# Designing an antibody against a bacterial heme-binding protein

A glutamate sits in a loop of the target, a bacterial heme-binding protein, and the starting antibody Fv gathers several heavy-chain residues around it. All structures and binding outcomes here are computed predictions, not laboratory measurements.

Target sequence: MKTRPMLTLDDCRRISAAAEAEAKRNNWNVCIAILDDGGHLLHLARMDGASPANARIAVEKGRTAAESRRSSAVWEERIKAGRNSMLGMPGITPVQGGLPVIVEGICVGGVGVSGVQSHEDEQIAAAGIKVLG

Starting design: VH: QVQLVQSGAEVKKPGASVKVSCKASGYTYKGDLMNWMRQAPGQGLEWMGWISIASGRTTYADKFQGRVTFTLDTSISTAYMELSRLRSDDTAVYYCARKDSKLPVGGLVMDIWGQGTLVTVSS VL: DVVMTQSPLSLPVTLGQPASISCRSSQSLGEGIADGALHWYLQKPGQSPQLLIYLADTRLSGVPDRFSGSGSGTDFTLKISRVEAEDVGVYYCMQSLDLIGTFGQGTKLEIK

The two are predicted to dock like this:
């Protein structure tokens, strides 16, 4: 059997704190979800002022990124390019704001953010992931 | 922008060793890998292996196992590739390459490459 | 070991015409959502290689949209819809399954 890195709860707390700090710097209120490499929830933070709907959406963006090993924005771009059959694929939330967490070339999870514009959601996710480096 | 600057060209005799440096400038993510490739004159690219910037853990391609060593000096942001017991068919351009930390992808994806270092092995 | 086979190895193309490069692996590089441990590089004359497409079909930012990648499993294709003079060089596919890299032999694209 091979071994691989995995996110600990402490890693998740560090990611979430950094993402929240980025959101606060911009006066944004969001939900921040961190998922394992199989797309299961490890940590969720809902900032005061974020919509309740954003909690589930953040989870689904992060799960999409973790399972697909790529930004959830890739799926959004495919739909914009006319591949509308992607709307029927189970388990895909095709909205920007989810990023895979990559350690030593391996996807160990995903971070999903929802609450502001899609590119701003992704900015927050990226700021969170940077703490692992 | 992250840049990789490699050491200059080298001429070596058969049986010697060579050590190529690859210095990173700009921001780097410690969770990334540094890859090494080579390209003999008129030939294709050949992957030699990688070193983890965070842990120093290495993986070498089977062809080079036992002759190549990757190391890091994190104090000066520099990776090294040393190839021993050189033969004339080790004449090649040697490249270091890595992923930009902003590129959200796993695997051995390399969008940042050094300029290459020519190593000539001749008697 | 994974073997990567490119075809053709030499590709003369008339300016403005399409080009297609095939890459086949001896093992599956992944299928479904997580497929595409296959990447495409261009090495222009006298330059270091540059990444074009990663994970089979995703263009790197700044790569023109006339470049497209497709495929899964063992068979992958790079297409150029209209070849331009700056597209001259050697194209390499590279697999990265289990973080072990293998390049194809290269396809030299030339304007005829």
């Amino acid at each position: 059997m091979k071994t691989r890195p995995m996110l600990t709860l402490d890693d998740c707390r560090r990611i979430s704190a950094a993402a929240e700090a980025e959101a606060k710097r911009n006066n944004w209120n969001v939900c921040i979800a961190i998922l394992d490499d199989g797309g299961h929830l490890l940590h969720l933070a809902r900032m005061d002022g974020a919509s309740p709907a954003n909690a589930r959406i953040a989870v689904e963006k992060g799960r999409t990124a973790a399972e697909s090993r790529r930004s959830s924005a890739v799926w959004e771009e495919r739909i914009k390019a006319g591949r509308n059959s992607m709307l029927g694929m189970p388990g895909i939330t095709p909205v920007q704001g989810g990023l895979p967490v990559i350690v030593e070339g391996i996807c160990v999870g995903g971070v999903g953010v929802s609450g502001v514009q899609s590119h701003e959601d992704e900015q927050i996710a990226a700021a969170g992931i940077k703490v692992l480096g | 922008q992250v840049q990789l600057v490699q050491s200059g060209a080298e001429v070596k005799k058969p049986g010697a060793s060579v050590k190529v440096s690859c210095k990173a400038s700009g921001y780097t993510y410690k969770g990334d890998l540094m890859n090494w490739m080579r390209q003999a004159p008129g030939q294709g690219l050949e992957w030699m292996g990688w070193i983890s910037i965070a842990s120093g853990r290495t993986t070498y391609a089977d062809k080079f196992q036992g002759r190549v060593t990757f190391t890091l000096d994190t104090s000066i942001s520099t990776a090294y590739m040393e190839l021993s017991r050189l033969r004339s068919d080790d004449t090649a351009v040697y490249y270091c390459a890595r992923k930009d930390s902003k590129l959200p992808v796993g695997g051995l994806v390399m969008d940042i490459w050094g300029q290459g270092t020519l190593v000539t092995v001749s008697s | 070991d994974v073997v990567m086979t490119q075809s053709p190895l030499s590709l003369p193309v008339t300016l403005g015409q399409p080009a297609s490069i095939s890459c086949r692996s001896s093992q599956s590089l992944g299928e479904g959502i997580a497929d595409g441990a296959l990447h495409w590089y261009l090495q222009k004359p006298g330059q270091s290689p540059q990444l074009l497409i990663y994970l089979a079909d995703t263009r790197l930012s700044g790569v023109p949209d006339r470049f497209s990648g497709s495929g899964s499993g063992t068979d992958f294709t790079l297409k150029i819809s209209r070849v331009e003079a700056e597209d001259v060089g050697v194209y390499y596919c590279m697999q990265s399954l289990d973080l072990i890299g293998t390049f194809g032999q290269g396809t030299k694209l030339e304007i005829k």

H: and L: mark the antibody's heavy and light chains, and unprefixed residues belong to the target. Numbering is sequential along each chain. Each mutant is made from, and compared with, the current lead, initially the starting design.

## L:Ala34→Arg

Problem: If I introduce L:Ala34→Arg, does predicted binding go down?

Solution: No, it holds steady. In CDR-L1, alanine only grazes Glu67, Ser68 and Arg69. Arginine packs against them and hydrogen-bonds to the Glu67 backbone, but repulsion from Arg69 may offset those gains. The mutation is not kept.

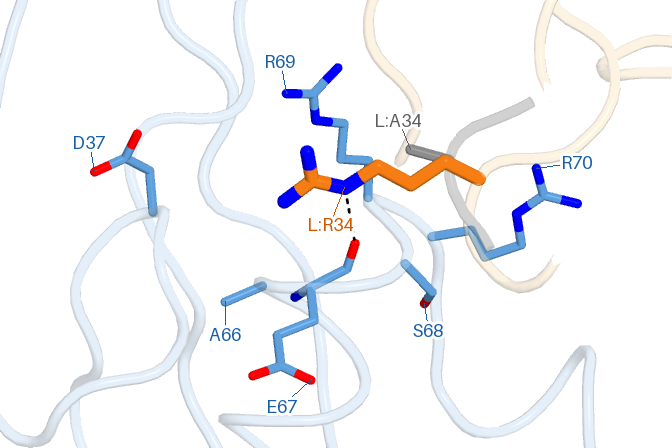
L:Ala34→Arg near Glu67, Ser68 and Arg69, with the old side chain gray, the new one orange and target residues blue. Only one of the repeated predictions is pictured each time, with dashes for its possible hydrogen bonds; the description keeps to bonds found in a majority of the models.

## H:Arg57→Tyr

Problem: Is H:Arg57→Tyr tolerated without loss of predicted affinity?

Solution: No, predicted affinity falls sharply. This CDR-H2 arginine forms a salt bridge with Glu104, which neutral tyrosine cannot make. That loss is a likely cause, though the mutant cannot be placed reliably on the target. Arginine stays.

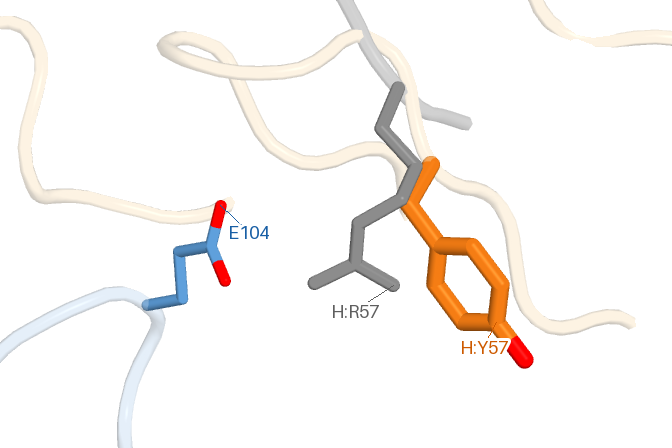
H:Arg57→Tyr shown with Glu104.

## H:Leu33→Arg

Problem: Consider H:Leu33→Arg. Does it raise, lower or preserve modelled binding?

Solution: It greatly lowers modelled binding. The CDR-H1 leucine rests against Glu104, while the mutant's binding geometry is uncertain. Despite its complementary charge, arginine may be too long and polar for this spot. Leucine stays.

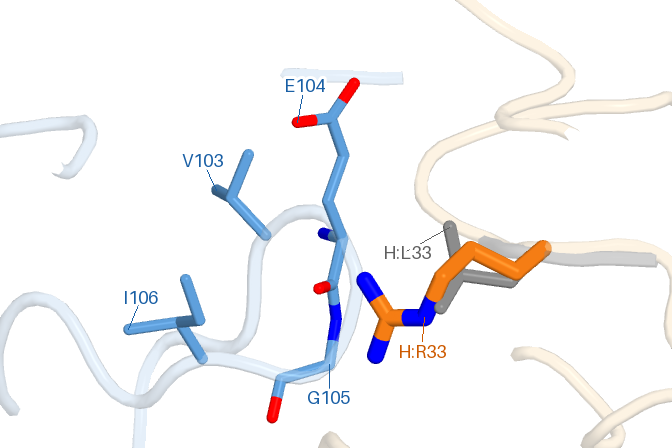
H:Leu33→Arg overlaid on the earlier design's pose, near Val103, Glu104 and Gly105.

## H:Gly106→Pro

Problem: If I introduce H:Gly106→Pro, does computed binding go down?

Solution: No, it goes up. Glycine in CDR-H3 only brushes Ile102 and Gly105, whereas proline packs against Arg69 and Ile102. Its ring probably helps by adding nonpolar surface and stiffening the loop. This mutant becomes the current lead.

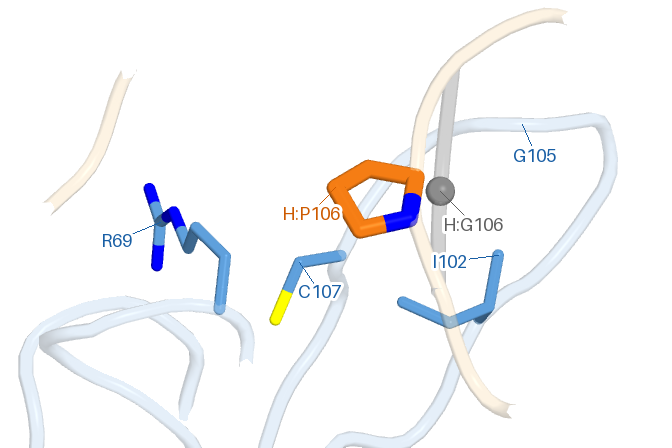
H:Gly106→Pro near Arg69, Ile102 and Gly105.

## H:Lys30→Ile

Problem: Is H:Lys30→Ile tolerated without loss of expected affinity?

Solution: Yes, expected affinity is essentially unchanged. Either CDR-H1 side chain touches Gly133, suggesting that the charge matters little, and H:Tyr29 loses its contact with Leu132. The mutation is set aside.

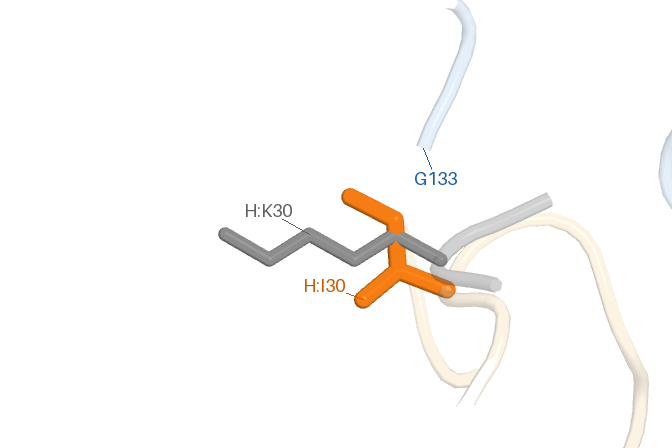
H:Lys30→Ile beside Gly133.

## H:Ser52→Leu

Problem: Consider H:Ser52→Leu. Does it raise, lower or preserve predicted binding?

Solution: It lowers predicted binding severely. The CDR-H2 serine hydrogen-bonds to Glu104. Leucine still touches the glutamate but cannot supply that bond, and the bond from H:Ser55 also disappears. Crowding a carboxylate with hydrocarbon while removing its polar partners is probably costly. Serine stays.

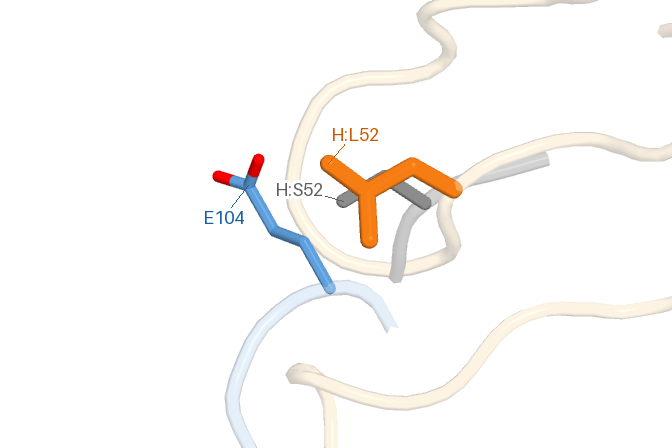
H:Ser52→Leu beside Glu104.

## H:Ser55→Lys

Problem: If I introduce H:Ser55→Lys, does modelled binding go down?

Solution: No, it stays about level. This CDR-H2 position trades its hydrogen bond to Glu104 for packing, with no salt bridge. That bond appears dispensable, which suggests the previous mutant suffers mainly at H:52 itself. The current lead stands.

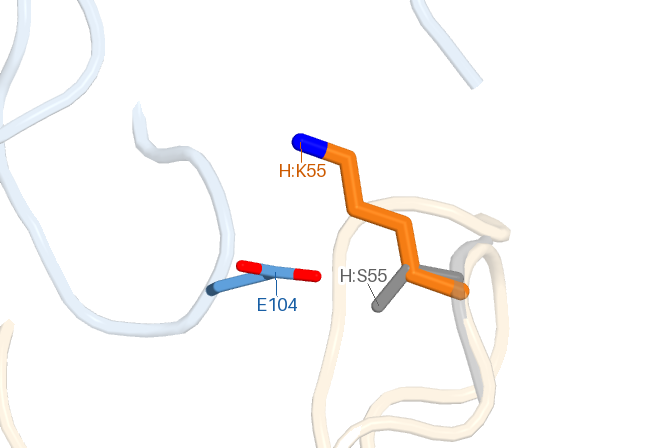
H:Ser55→Lys beside Glu104.

## H:Gly31→His

Problem: Is H:Gly31→His tolerated without loss of predicted affinity?

Solution: Yes, and predicted affinity even improves. The backbone hydrogen bond between this CDR-H1 position and Glu104 persists. Histidine adds packing against Val103 and Leu132, plus a hydrogen bond to the Leu132 backbone. These gains apparently outweigh the loss of H:Ser52 packing and the H:Ser55 bond at Glu104. The mutation joins H:Pro106 in the current lead.

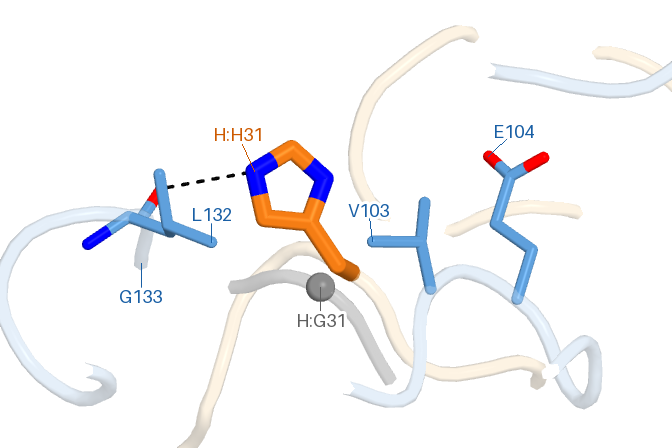
H:Gly31→His near Val103, Glu104 and Leu132.

## H:Lys102→Glu

Problem: Consider H:Lys102→Glu. Does it raise, lower or preserve computed binding?

Solution: It preserves computed binding. The CDR-H3 lysine has no consistent target contact, while glutamate forms a salt bridge with Lys130. The cost of shedding water may cancel the attraction. The mutation is not kept.

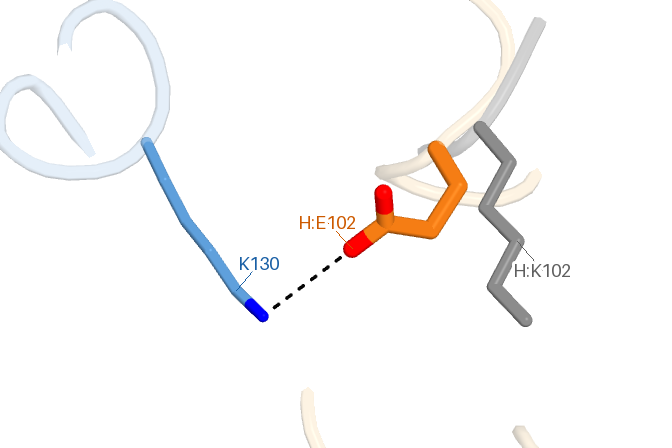
H:Lys102→Glu near Lys130.

## H:Val105→Leu

Problem: If I introduce H:Val105→Leu, does predicted binding go down?

Solution: No, it holds steady. Both CDR-H3 residues merely skim Ile102. H:Pro104 gains packing against Leu99 and Ile102 while H:Pro106 loses Ile102, so contacts seem mostly to be redistributed. Valine stays.

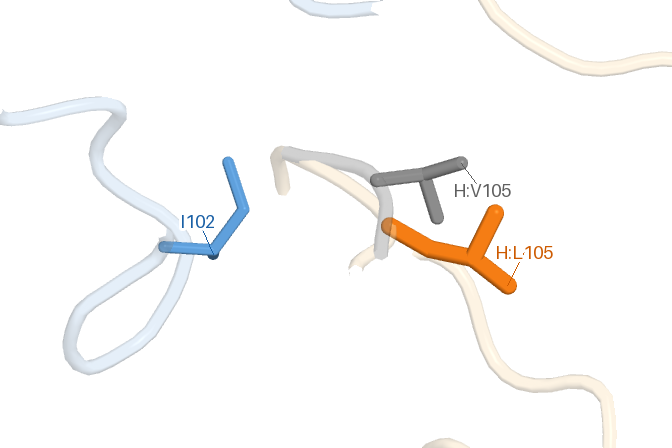
H:Val105→Leu near Ile102.

## L:Asp35→Trp

Problem: Is L:Asp35→Trp tolerated without loss of modelled affinity?

Solution: Yes, modelled affinity is much the same. The CDR-L1 aspartate scarcely reaches Arg70, whereas tryptophan lies against it. Aromatic rings often suit arginine, and the contacts do not explain the lack of benefit. Aspartate stays.

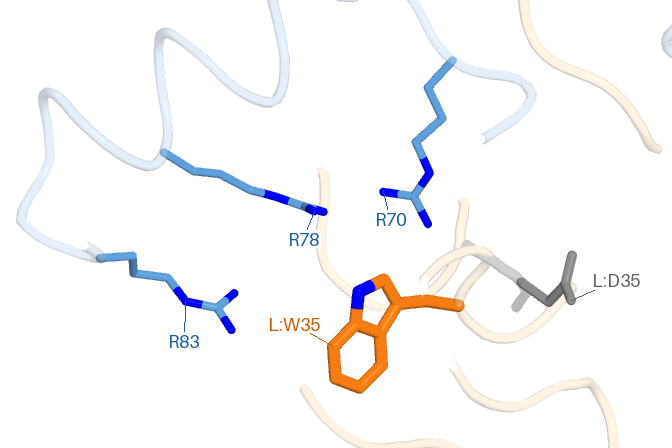
L:Asp35→Trp with Arg70, Arg78 and Arg83.

## H:Pro104→Phe

Problem: Consider H:Pro104→Phe. Does it raise, lower or preserve predicted binding?

Solution: It raises predicted binding. In the current lead, this CDR-H3 proline packs only against Pro100. Phenylalanine covers Leu99 and Pro100 on a strand and reaches Ala126 and Ile129 on a helix. Burying this hydrophobic patch probably accounts for the gain. This mutant becomes the current lead.

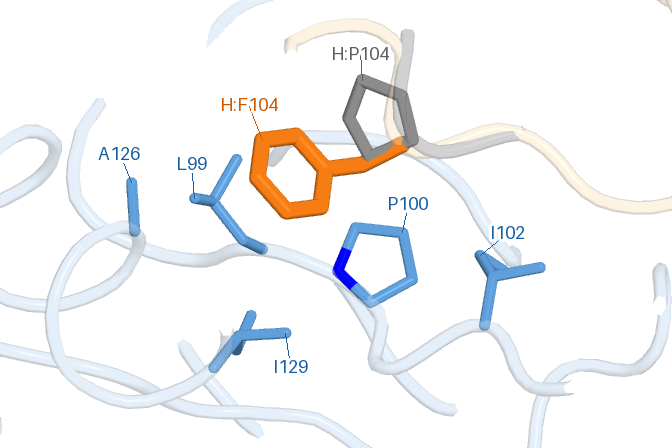
H:Pro104→Phe among Leu99, Pro100, Ala126 and Ile129.

## H:His31→Tyr

Problem: If I introduce H:His31→Tyr, does expected binding go down?

Solution: No, it remains similar. Tyrosine retains the Val103 and Leu132 packing and the backbone bond with Glu104. It loses the hydrogen bond to Leu132 but touches Gly133, perhaps an even trade. Histidine stays.

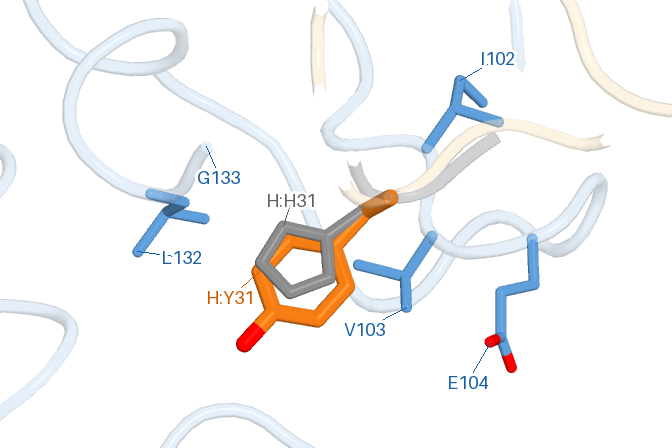
H:His31→Tyr near Val103, Leu132 and Gly133.

## H:His31→Phe

Problem: Is H:His31→Phe tolerated without loss of computed affinity?

Solution: Yes, computed affinity is about unchanged. Phenylalanine makes the same contacts as tyrosine, again without histidine's bond to Leu132. The advantage over glycine therefore seems to come from a ring against Val103 and Leu132. The current lead stands.

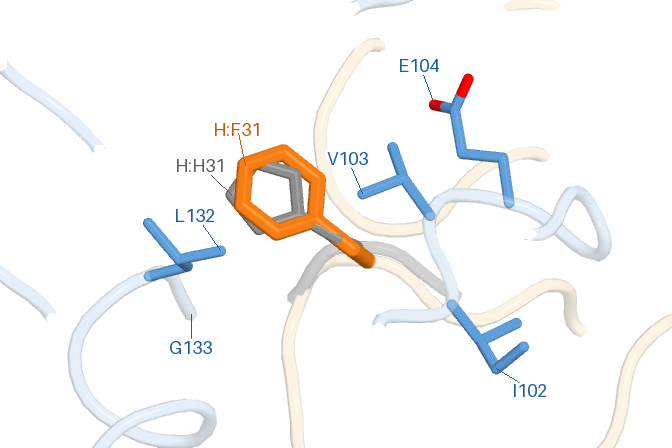
H:His31→Phe near Val103, Leu132 and Gly133.

## L:Leu55→Gly

Problem: Consider L:Leu55→Gly. Does it raise, lower or preserve modelled binding?

Solution: It preserves modelled binding. In CDR-L2, leucine's packing against Arg70 gives way to a hydrogen bond from the glycine backbone. L:Asp35 also gains packing and a salt bridge with Arg70, which may compensate for the missing side chain. The mutation is set aside.

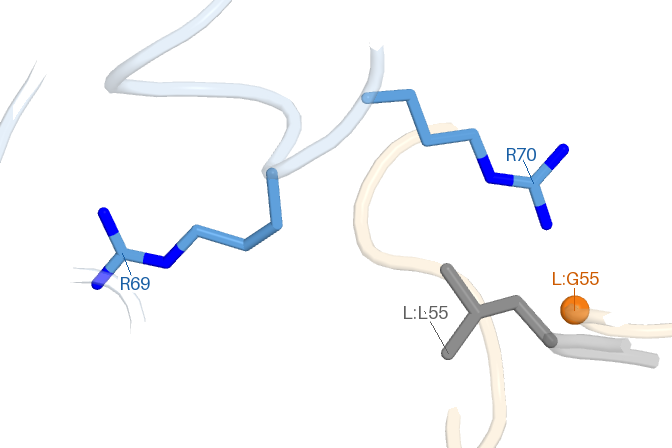
L:Leu55→Gly near Arg69 and Arg70.

## L:Ile33→Val

Problem: If I introduce L:Ile33→Val, does predicted binding go down?

Solution: No, it holds steady. The CDR-L1 isoleucine contacts Trp75, Met89 and Ile92, and its backbone hydrogen-bonds to Arg70. The shorter valine keeps only Trp75 and Met89, which apparently suffices. Isoleucine stays.

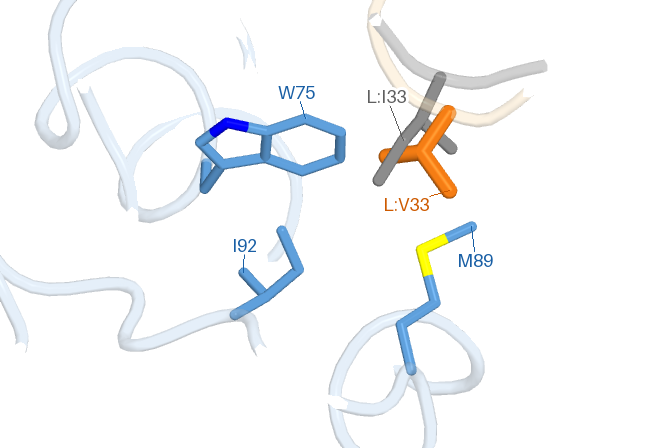
L:Ile33→Val near Trp75, Met89 and Ile92.

## The final design

The best design carries H:Gly31→His/H:Pro104→Phe/H:Gly106→Pro. It is predicted to bind far better than the start, and its interface is modelled with confidence.

Final design: VH: QVQLVQSGAEVKKPGASVKVSCKASGYTYKHDLMNWMRQAPGQGLEWMGWISIASGRTTYADKFQGRVTFTLDTSISTAYMELSRLRSDDTAVYYCARKDSKLFVPGLVMDIWGQGTLVTVSS VL: DVVMTQSPLSLPVTLGQPASISCRSSQSLGEGIADGALHWYLQKPGQSPQLLIYLADTRLSGVPDRFSGSGSGTDFTLKISRVEAEDVGVYYCMQSLDLIGTFGQGTKLEIK

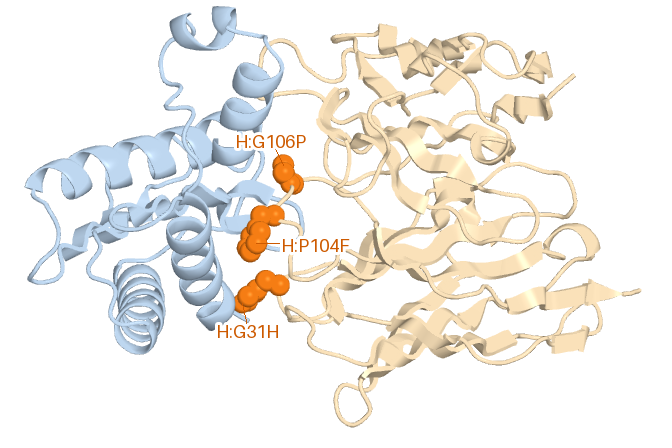
The final complex, with the target pale blue, the binder pale orange and side chains that differ from the start as orange spheres.

## What this target wants

The predictions favor surrounding Glu104 with a salt bridge from H:Arg57, a hydrogen bond from the small H:Ser52 and nonpolar packing from H:Leu33. They also favor an aromatic ring at H:31 against Val103 and Leu132, phenylalanine at H:104 on the patch around Leu99 and Ile129, and proline at H:106 against Arg69 and Ile102.

The light chain supplies an aliphatic side chain at L:33 near Trp75 and Met89, and tolerates the mutations tried. Its salt bridges, from L:Asp57 to Arg70 and Arg78 and from L:Asp98 to Lys2, remain untested.

The predictions argue against tyrosine at H:57, leucine at H:52 and arginine at H:33, all beside Glu104. New charge pairs bring no clear predicted benefit, so the favored approach is to preserve that glutamate's main partners and cover the hydrophobic surface nearby.